# Minibinder mutations against an extradiol dioxygenase domain protein

The target was an extradiol ring-cleavage dioxygenase class III enzyme subunit B domain-containing protein, possibly just one domain of it. The site combined several loops with a largely hydrophobic helical stretch, and the binder was an 83-residue helical miniprotein.

Target sequence: MDTFFISHGSPTRSPSTTRCRRATSSSHGCPPPPRAILVVSGHWETAAPAVNVVHGTNDTIYDFYGFPDQMYKLTYPAPGAPDVAKRAKQLLEDAGFGPVAEDRRRGLDHGAWVPLMLMYPEANVPVCQLSVQTDRDATYHYDLGKALAPLREDGGVLIVGSGSATHNLRRILRSFAPTSHEPAPRWAAEFDAWLKESLLGGRHDDVKRYQEKAPYAEVAHPRPDHFYPLHVALGAAGEGCEAELVHHGWSNATLSYASYRFATKN

Starting binder: MREFMYLFAELADIMFRLDPDKRFEINLEYVLEMYANGKTAMEIYDFVDSSFKSFSRKVPLTDENYQKMLDIVNQMKEVAENE

Co-folded model of the target and the binder:
């Protein structure tokens, strides 16, 4: 089963997920849905890995302030995936990432439910989430993803990294770019182009070492929380995977909505 | 609109600094989306005011920080009403 990195925006702007729905088709007919989905979201940060182990319906987290009332009526009531979450915990602990915490109550943050509302609108596929560790590095998350590969190889689990290909919202404020139609600034365009070339070229070591190798890495990701989900998805796909850009666009000239499919050999 | 967005940038810097759960990023992105889509200063202000009130209920604030943010929100309203 392939893995994906989805760039997401606000709850009202996620065009990349429509193309990712089409990219999940592998035949002339509609393929069966995955048995479960494991989402790594930039909006769940913990010091050590944690999984949510929900036995019923996932709660919907509204991880924002004072949005219009209709936003709080949106739900994504997918069932939890407690068996998948516990298998993920075991795989990570066997690989030396433990202890992995179980959170029996945490629902889905918008990094999960925004793209999933578009990809799987019926909310009938079981979902769990795994946290990121922003005080670790990209290699850590790549290796964390490698440990999870059995979930997609033999478990029928779709692994989705959810974040953003470039993420510097405070720099946008200083530029006051008036529309998404303006050219991306050099720092965003060069990082985005480097990332695309590195992924399409299978240069996984360069992507793990992006702080050394990428132009403007610190500007593109002053905090790595929205980037490390890509490293998990890439690591879970494996070194022999073929990357495909399944969507690209810009928000406010600086947020790359680049999304990738990592096509697996097995 | 330029003065309005400068005031919003000042407010956003305070809210980012004080945001323990990093939720304000989503609000910022939505403001920038509204701006990019040609929403009026008054439409954006209505959302910013709602964001500020929700933030103030959920985040522990000193009186000084609350008053700084309130002053900026009030200035944003004045600018929006004159556009």
């Amino acid at each position: 089963m392939d893995t994906f990195f989805i760039s997401h925006g606000s709850p009202t702007r996620s065009p990349s997920t429509t193309r990712c729905r089409r990219a999940t088709s592998s035949s002339h007919g509609c393929p069966p849905p995955p048995r479960a989905i494991l989402v790594v979201s930039g909006h769940w940060e913990t010091a050590a890995p944690a999984v949510n182990v929900v036995h019923g319906t996932n709660d919907t987290i509204y991880d924002f302030y004072g949005f219009p009332d209709q936003m709080y009526k949106l739900t994504y009531p997918a069932p939890g995936a407690p068996d998948v979450a516990k298998r993920a915990k075991q795989l990570l602990e066997d690989a030396g990432f433990g202890p992995v915490a179980e959170d029996r109550r945490r629902g889905l943050d918008h990094g999960a439910w925004v793209p999933l509302m578009l990809m799987y609108p019926e909310a009938n596929v079981p979902v769990c989430q795994l946290s990121v560790q922003t005080d670790r590095d990209a290699t850590y998350h790549y290796d964390l993803g490698k440990a999870l590969a059995p979930l997609r190889e033999d478990g029928g689990v779709l692994i989705v990294g959810s974040g953003s290909a470039t993420h510097n919202l405070r720099r946008i404020l200083r530029s006051f770019a008036p529309t998404s139609h303006e050219p991306a600034p050099r720092w965003a365009a060069e990082f985005d182009a480097w990332l695309k070339e590195s992924l399409l070229g299978g240069r996984h070591d360069d992507v793990k070492r992006y702080q050394e190798k990428a132009p403007y890495a610190e500007v593109a990701h002053p905090r790595p929380d929205h980037f490390y989900p890509l490293h998990v998805a890439l690591g879970a796909a494996g070194e022999g995977c073929e990357a495909e850009l399944v969507h690209h666009g810009w928000s406010n000239a600086t947020l790359s909505y680049a999304s990738y499919r990592f096509a697996t050999k097995n | 609109m330029r003065e309005f967005m400068y005031l919003f940038a000042e407010l956003a810097d305070i809210m980012f600094r004080l945001d323990p759960d990093k939720r304000f990023e989503i609000n910022l992105e939505y403001v920038l989306e509204m701006y990019a889509n040609g929403k009026t200063a008054m439409e954006i202000y209505d959302f910013v005011d709602s964001s500020f009130k929700s933030f103030s209920r959920k985040v522990p604030l000193t009186d000084e920080n609350y008053q700084k943010m309130l002053d900026i929100v009030n200035q944003m309203k004045e600018v929006a009403e004159n556009e």

All structures and outcomes here were computed rather than measured, so read every effect on binding as a prediction. Each step mutated the best design so far and was compared with it. Mutations always came in groups, which makes any explanation for a single one an inference.

## Around the target's Tyr65 loop

In step 1, E25P+S54T appeared severely detrimental to predicted binding. Binder Glu25 had rested against target Leu169, while binder Ser54 hydrogen-bonded to the backbone of target Gly66. The variant could not be placed reliably, perhaps because proline, lacking a backbone NH, disturbed helix 2.

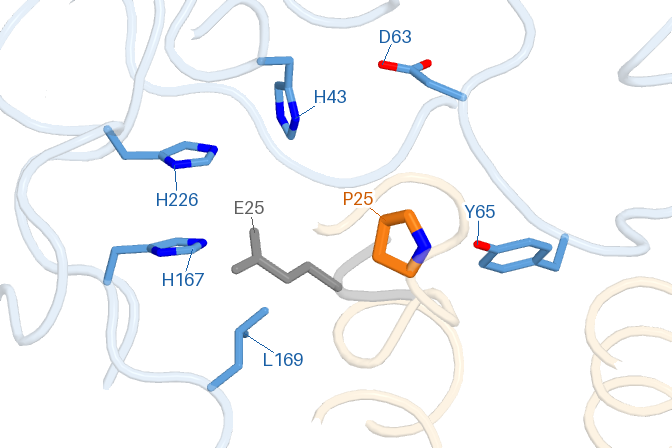
E25P laid onto the earlier pose, with the old side chain gray, the new one orange and target residues, including Tyr65, His167 and Leu169, blue. The close-ups each come from a single predicted structure, whose polar contacts are dashed; the text counts only contacts that most of the models share.

Predicted affinity for D19E+F55M went down in step 2. Binder Asp19 and Phe55 had both contacted target Tyr65, the aspartate through a hydrogen bond. No dependable pose emerged, but a longer acid and the loss of an aromatic ring may have loosened the fit around that tyrosine.

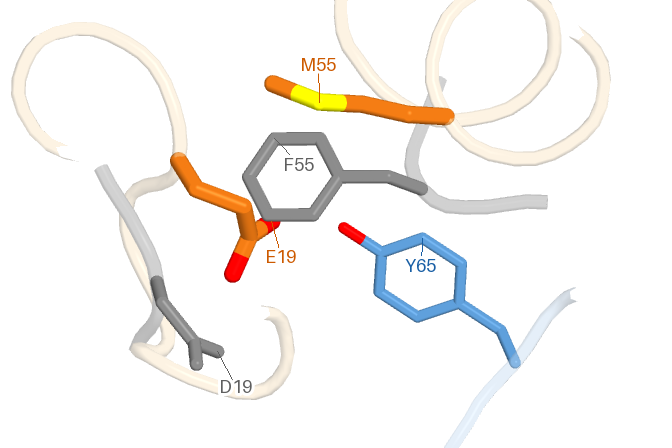
D19E and F55M beside target Tyr65.

The way I read step 3, D13E+F24N+F55Y was a loss for predicted binding. Binder Glu13 kept the salt bridge to target Arg170, and binder Tyr55 still met target Tyr65. However, the small, polar Asn24 only grazed that ring and binder Asp19 let go of it, which probably outweighed new contacts along helix 1.

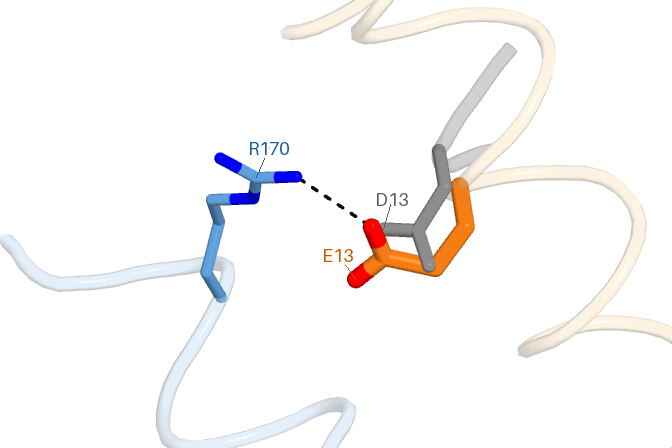
D13E beside target Arg170.

The E29Y+S54N change in step 4 was roughly neutral for modelled binding and was not kept. Binder position 29 gave up a hydrogen bond to target Tyr257 and gained contact with target Ser10 and Leu169. Binder Asn54 preserved the bond to target Gly66, so gains and losses may have cancelled.

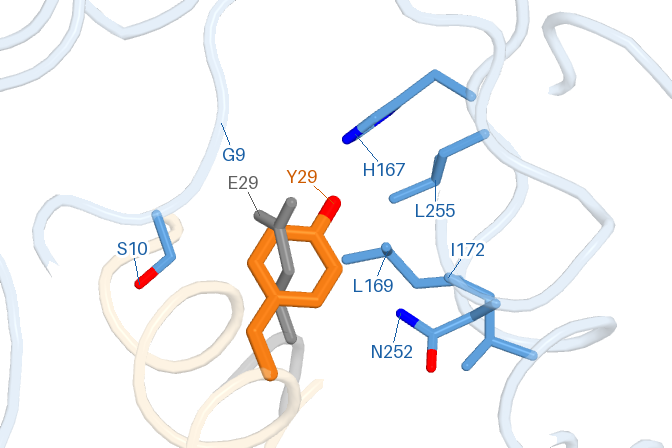
E29Y among target Ser10, Leu169 and Leu255.

In step 5, R23K+K58Q appeared beneficial to predicted binding and was carried forward. Lys23, at the start of binder helix 2, retained arginine's contacts with target Asp63 and Tyr65 and added Phe64. Binder Gln58 stayed against Tyr65. Lysine's slimmer tip may have fitted the loop better while keeping a positive charge near its aspartate.

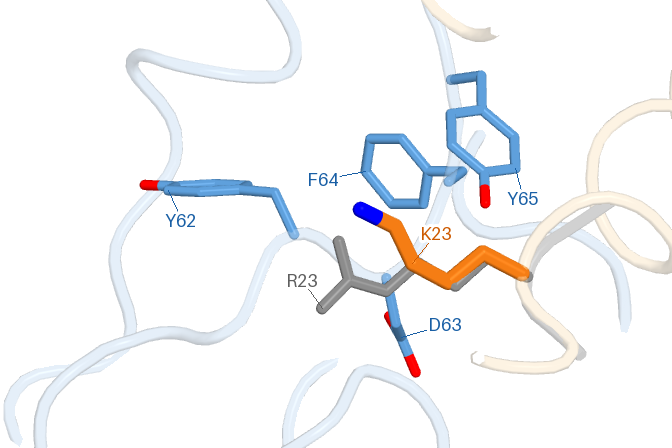
R23K beside target Asp63, Phe64 and Tyr65.

Predicted affinity for A12M+K23N+N27L fell sharply in step 6, and the variant had no trustworthy pose. Binder Asn27 had hydrogen-bonded to the backbone of target Tyr65, which a leucine side chain cannot do. Losing the Lys23 charge, or enlarging binder Ala12 next to target Leu173, could also have contributed.

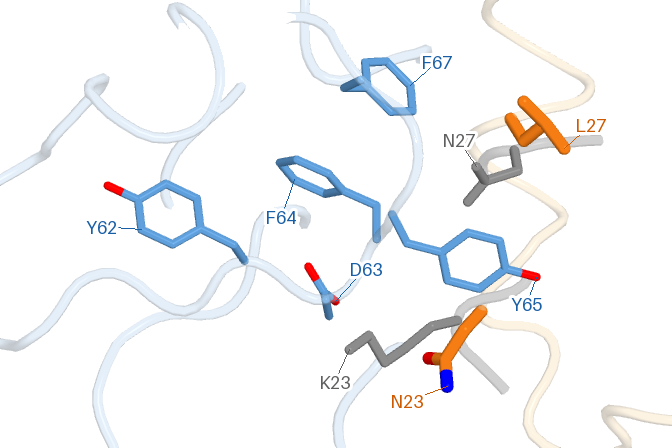
K23N and N27L beside target Asp63, Phe64, Tyr65 and Phe67.

## The middle of binder helix 2

To my eye, I26G+E29L in step 7 was essentially a non-event for predicted binding, and it was not retained. Binder Ile26 had nestled among target Pro11, His43, Phe64, Phe67 and His110, an area glycine merely brushed. Binder Leu29 stayed against target Ser10 and Leu169 but lacked glutamate's hydrogen bond. New contacts elsewhere, such as binder Phe47 with target Pro68, may have compensated.

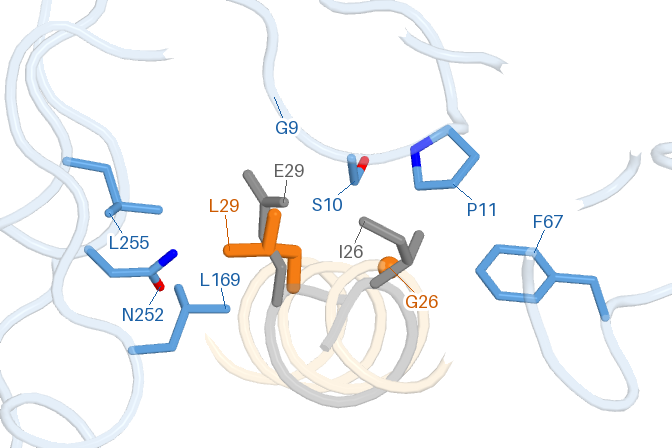
I26G and E29L near target Ser10, Pro11, Phe67 and Leu169.

The F16L+L32A change helped modelled binding in step 8 and joined the best design so far. Leu16, in binder helix 1, reached target Leu169 as well as Arg170. Binder position 32 switched from target Ile172 and Leu173 to Phe176 and Asn252. The smaller hydrophobic side chains may have let the binder settle more comfortably against the target helix.

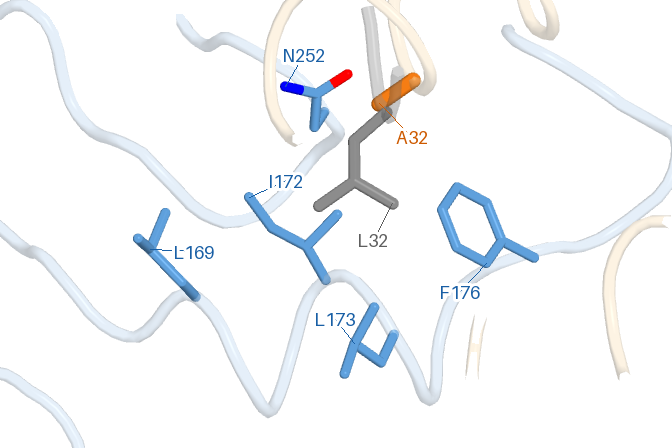
L32A near target Ile172, Leu173, Phe176 and Asn252.

## The binder's first loop and neighbouring helices

In step 9, D19Y+S51Q appeared strongly detrimental to predicted binding. Binder Tyr19 lost aspartate's hydrogen bond to target Tyr65 and found no stable partner, while binder position 51 remained marginal. The bond from binder Ser54 to target Gly66 also disappeared, suggesting that the added bulk unsettled the hold on this loop.

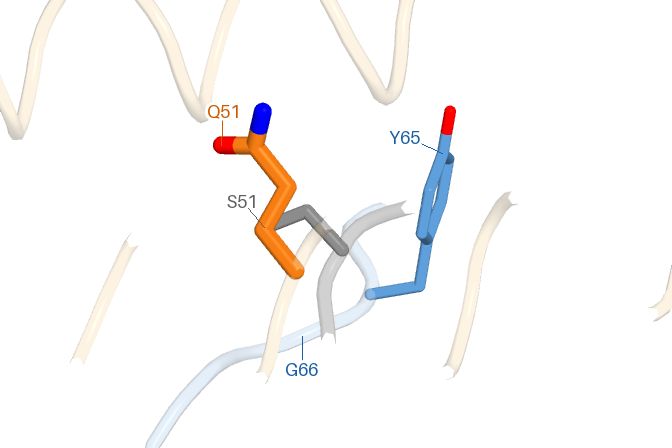
S51Q beside target Tyr65 and Gly66.

Predicted affinity for K23N+F24W+Y35Q dropped in step 10. Binder Asn23 no longer reached target Phe64, although binder Trp24 and Gln35 maintained contact with target Tyr65 and Phe176, respectively. That fitted a preference for lysine at 23, but such modest contact changes did not fully explain the result.

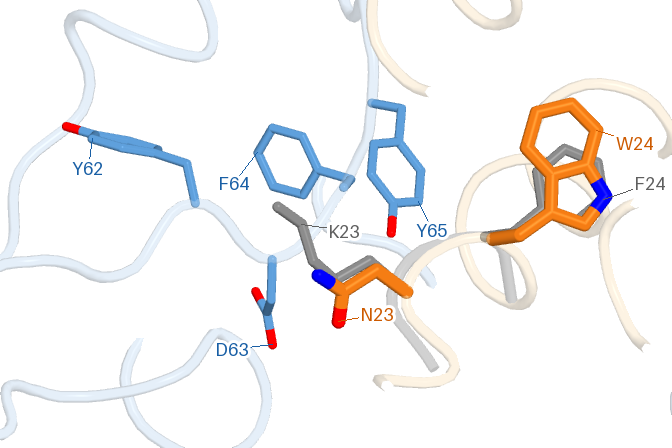
K23N and F24W beside target Asp63, Phe64 and Tyr65.

As I saw it, N27M+Y35L in step 11 was a large loss for predicted binding. Binder Met27 lost the hydrogen bond to the target's Tyr65 backbone and only skimmed Phe67. Binder Leu35 scarcely reached target Phe176, where tyrosine had made aromatic contact. Either loss could have mattered.

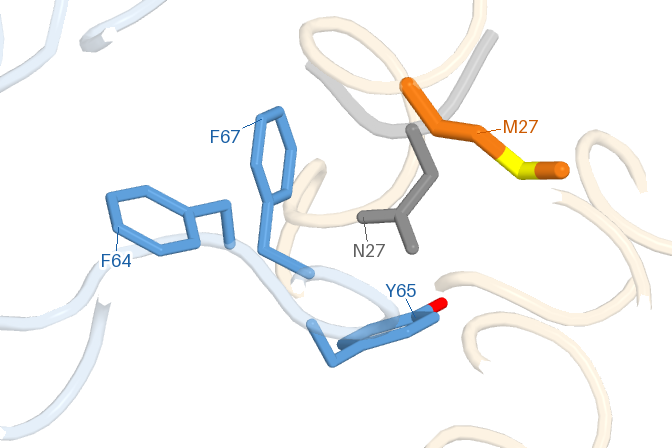
N27M near target Phe64, Tyr65 and Phe67.

The A12F+K22N change badly hurt modelled binding in step 12. Lys22, in the binder loop, had formed a salt bridge with target Glu45 and leaned on target Arg223 despite their like charges. Neutral asparagine lost the bridge and most of that contact. Binder Phe12 still met target Leu173, but its bulk may explain why binder Leu16 left target Arg170.

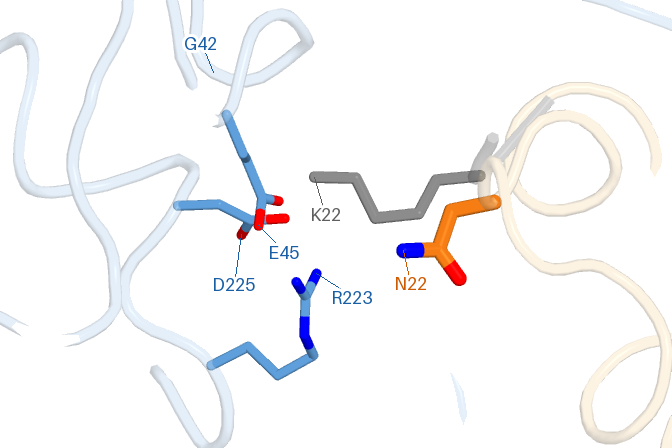
K22N near target Glu45, Arg223 and Asp225.

In step 13, N27R+Y35L appeared highly detrimental to predicted binding, with no reliable placement of the binder. Arginine was probably too long to reproduce binder Asn27's bond to the target backbone. Because Y35L was also present in step 11, the two positions' effects could not be separated.

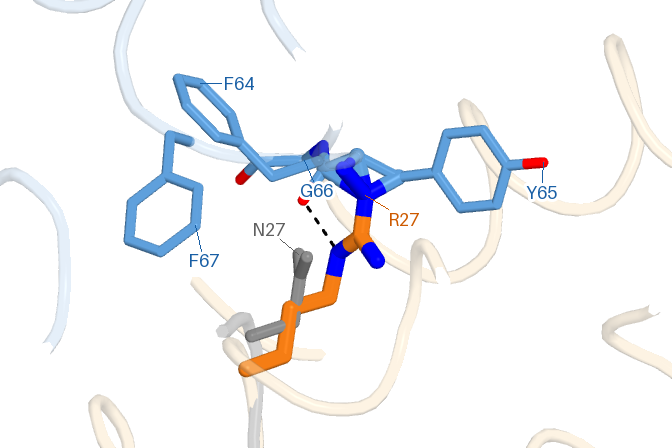
N27R near target Tyr65, Gly66 and Phe67.

Predicted affinity for D19P+K22E+E25N fell steeply in step 14. Binder Pro19 lost the bond to target Tyr65. Binder Glu22 hydrogen-bonded to target His43 but put a negative charge beside target Glu45, lysine's former partner. Binder Asn25 kept contact with target Leu169 and removed a likely repulsion from target Asp225, apparently too little to compensate.

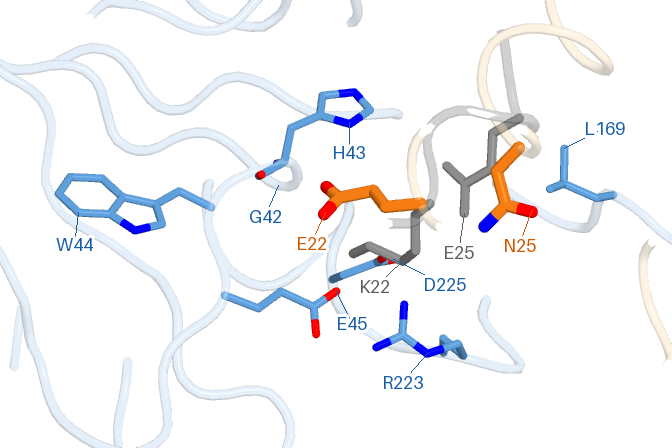
K22E and E25N near target His43, Glu45, Leu169 and Asp225.

## Around target Arg170 and Pro11

The way I read step 15, R17D+I26A+L28V was a gain for predicted binding, and it was kept. Binder Arg17 had hardly touched the like-charged target Arg170, whereas aspartate formed a salt bridge with it. Binder Ala26 retained target Pro11 and Phe64 while giving up Phe67 and His110, and binder Val28 still met target Leu169 and Leu173. The charge reversal was a plausible contributor, though it was never tested alone.

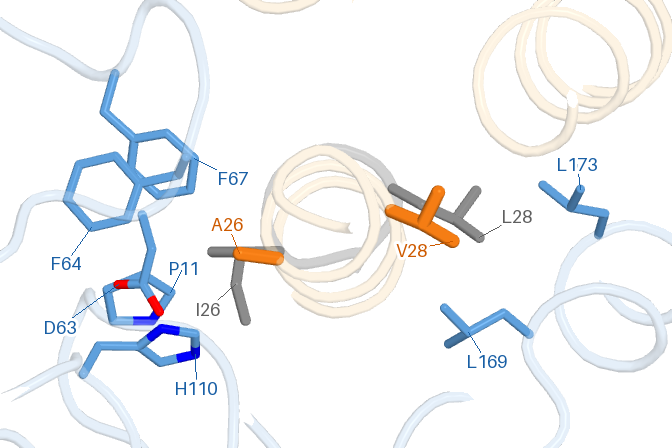
I26A and L28V near target Pro11, Phe64, Leu169 and Leu173.

## The interface as a whole

The best design overall carried F16L+R17D+R23K+I26A+L28V+L32A+K58Q. Its predicted binding was far better than the starting design's, and its interface was modelled with confidence.

Final binder: MREFMYLFAELADIMLDLDPDKKFEANVEYVAEMYANGKTAMEIYDFVDSSFKSFSRQVPLTDENYQKMLDIVNQMKEVAENE

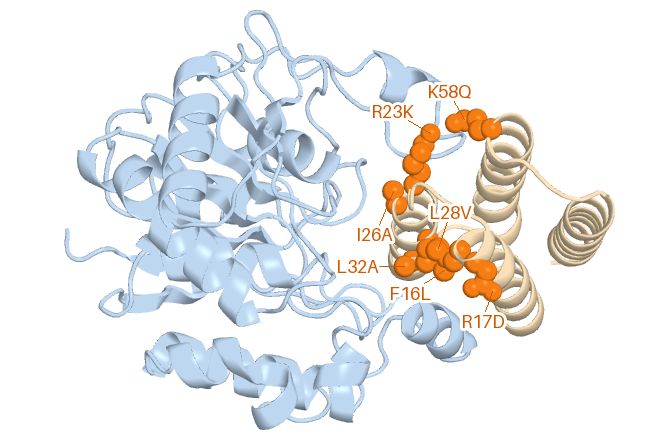
The final complex, with the target pale blue, the binder pale orange and side chains that differ from the start as orange spheres.

The predictions favored a binder that surrounded target Tyr65, using aspartate at 19, lysine at 23 and phenylalanines at 24 and 55. Short polar side chains, binder Asn27 and the serines at 50, 51 and 54, hydrogen-bonded to that loop's backbone. Along the target helix, the favored design set acids at binder 13 and 17 against Arg170, modest hydrophobic residues at 12, 16 and 28 near Leu169 and Leu173, and tyrosine at 35 against Phe176. Binder positions 26 and 32 accepted alanine, and 29 seemed tolerant.

With the caveat that no mutation was isolated, the predictions argued against replacing binder Asp19 or Asn27, removing the positive charge at 22, adding bulk at 12, or putting proline into helix 2.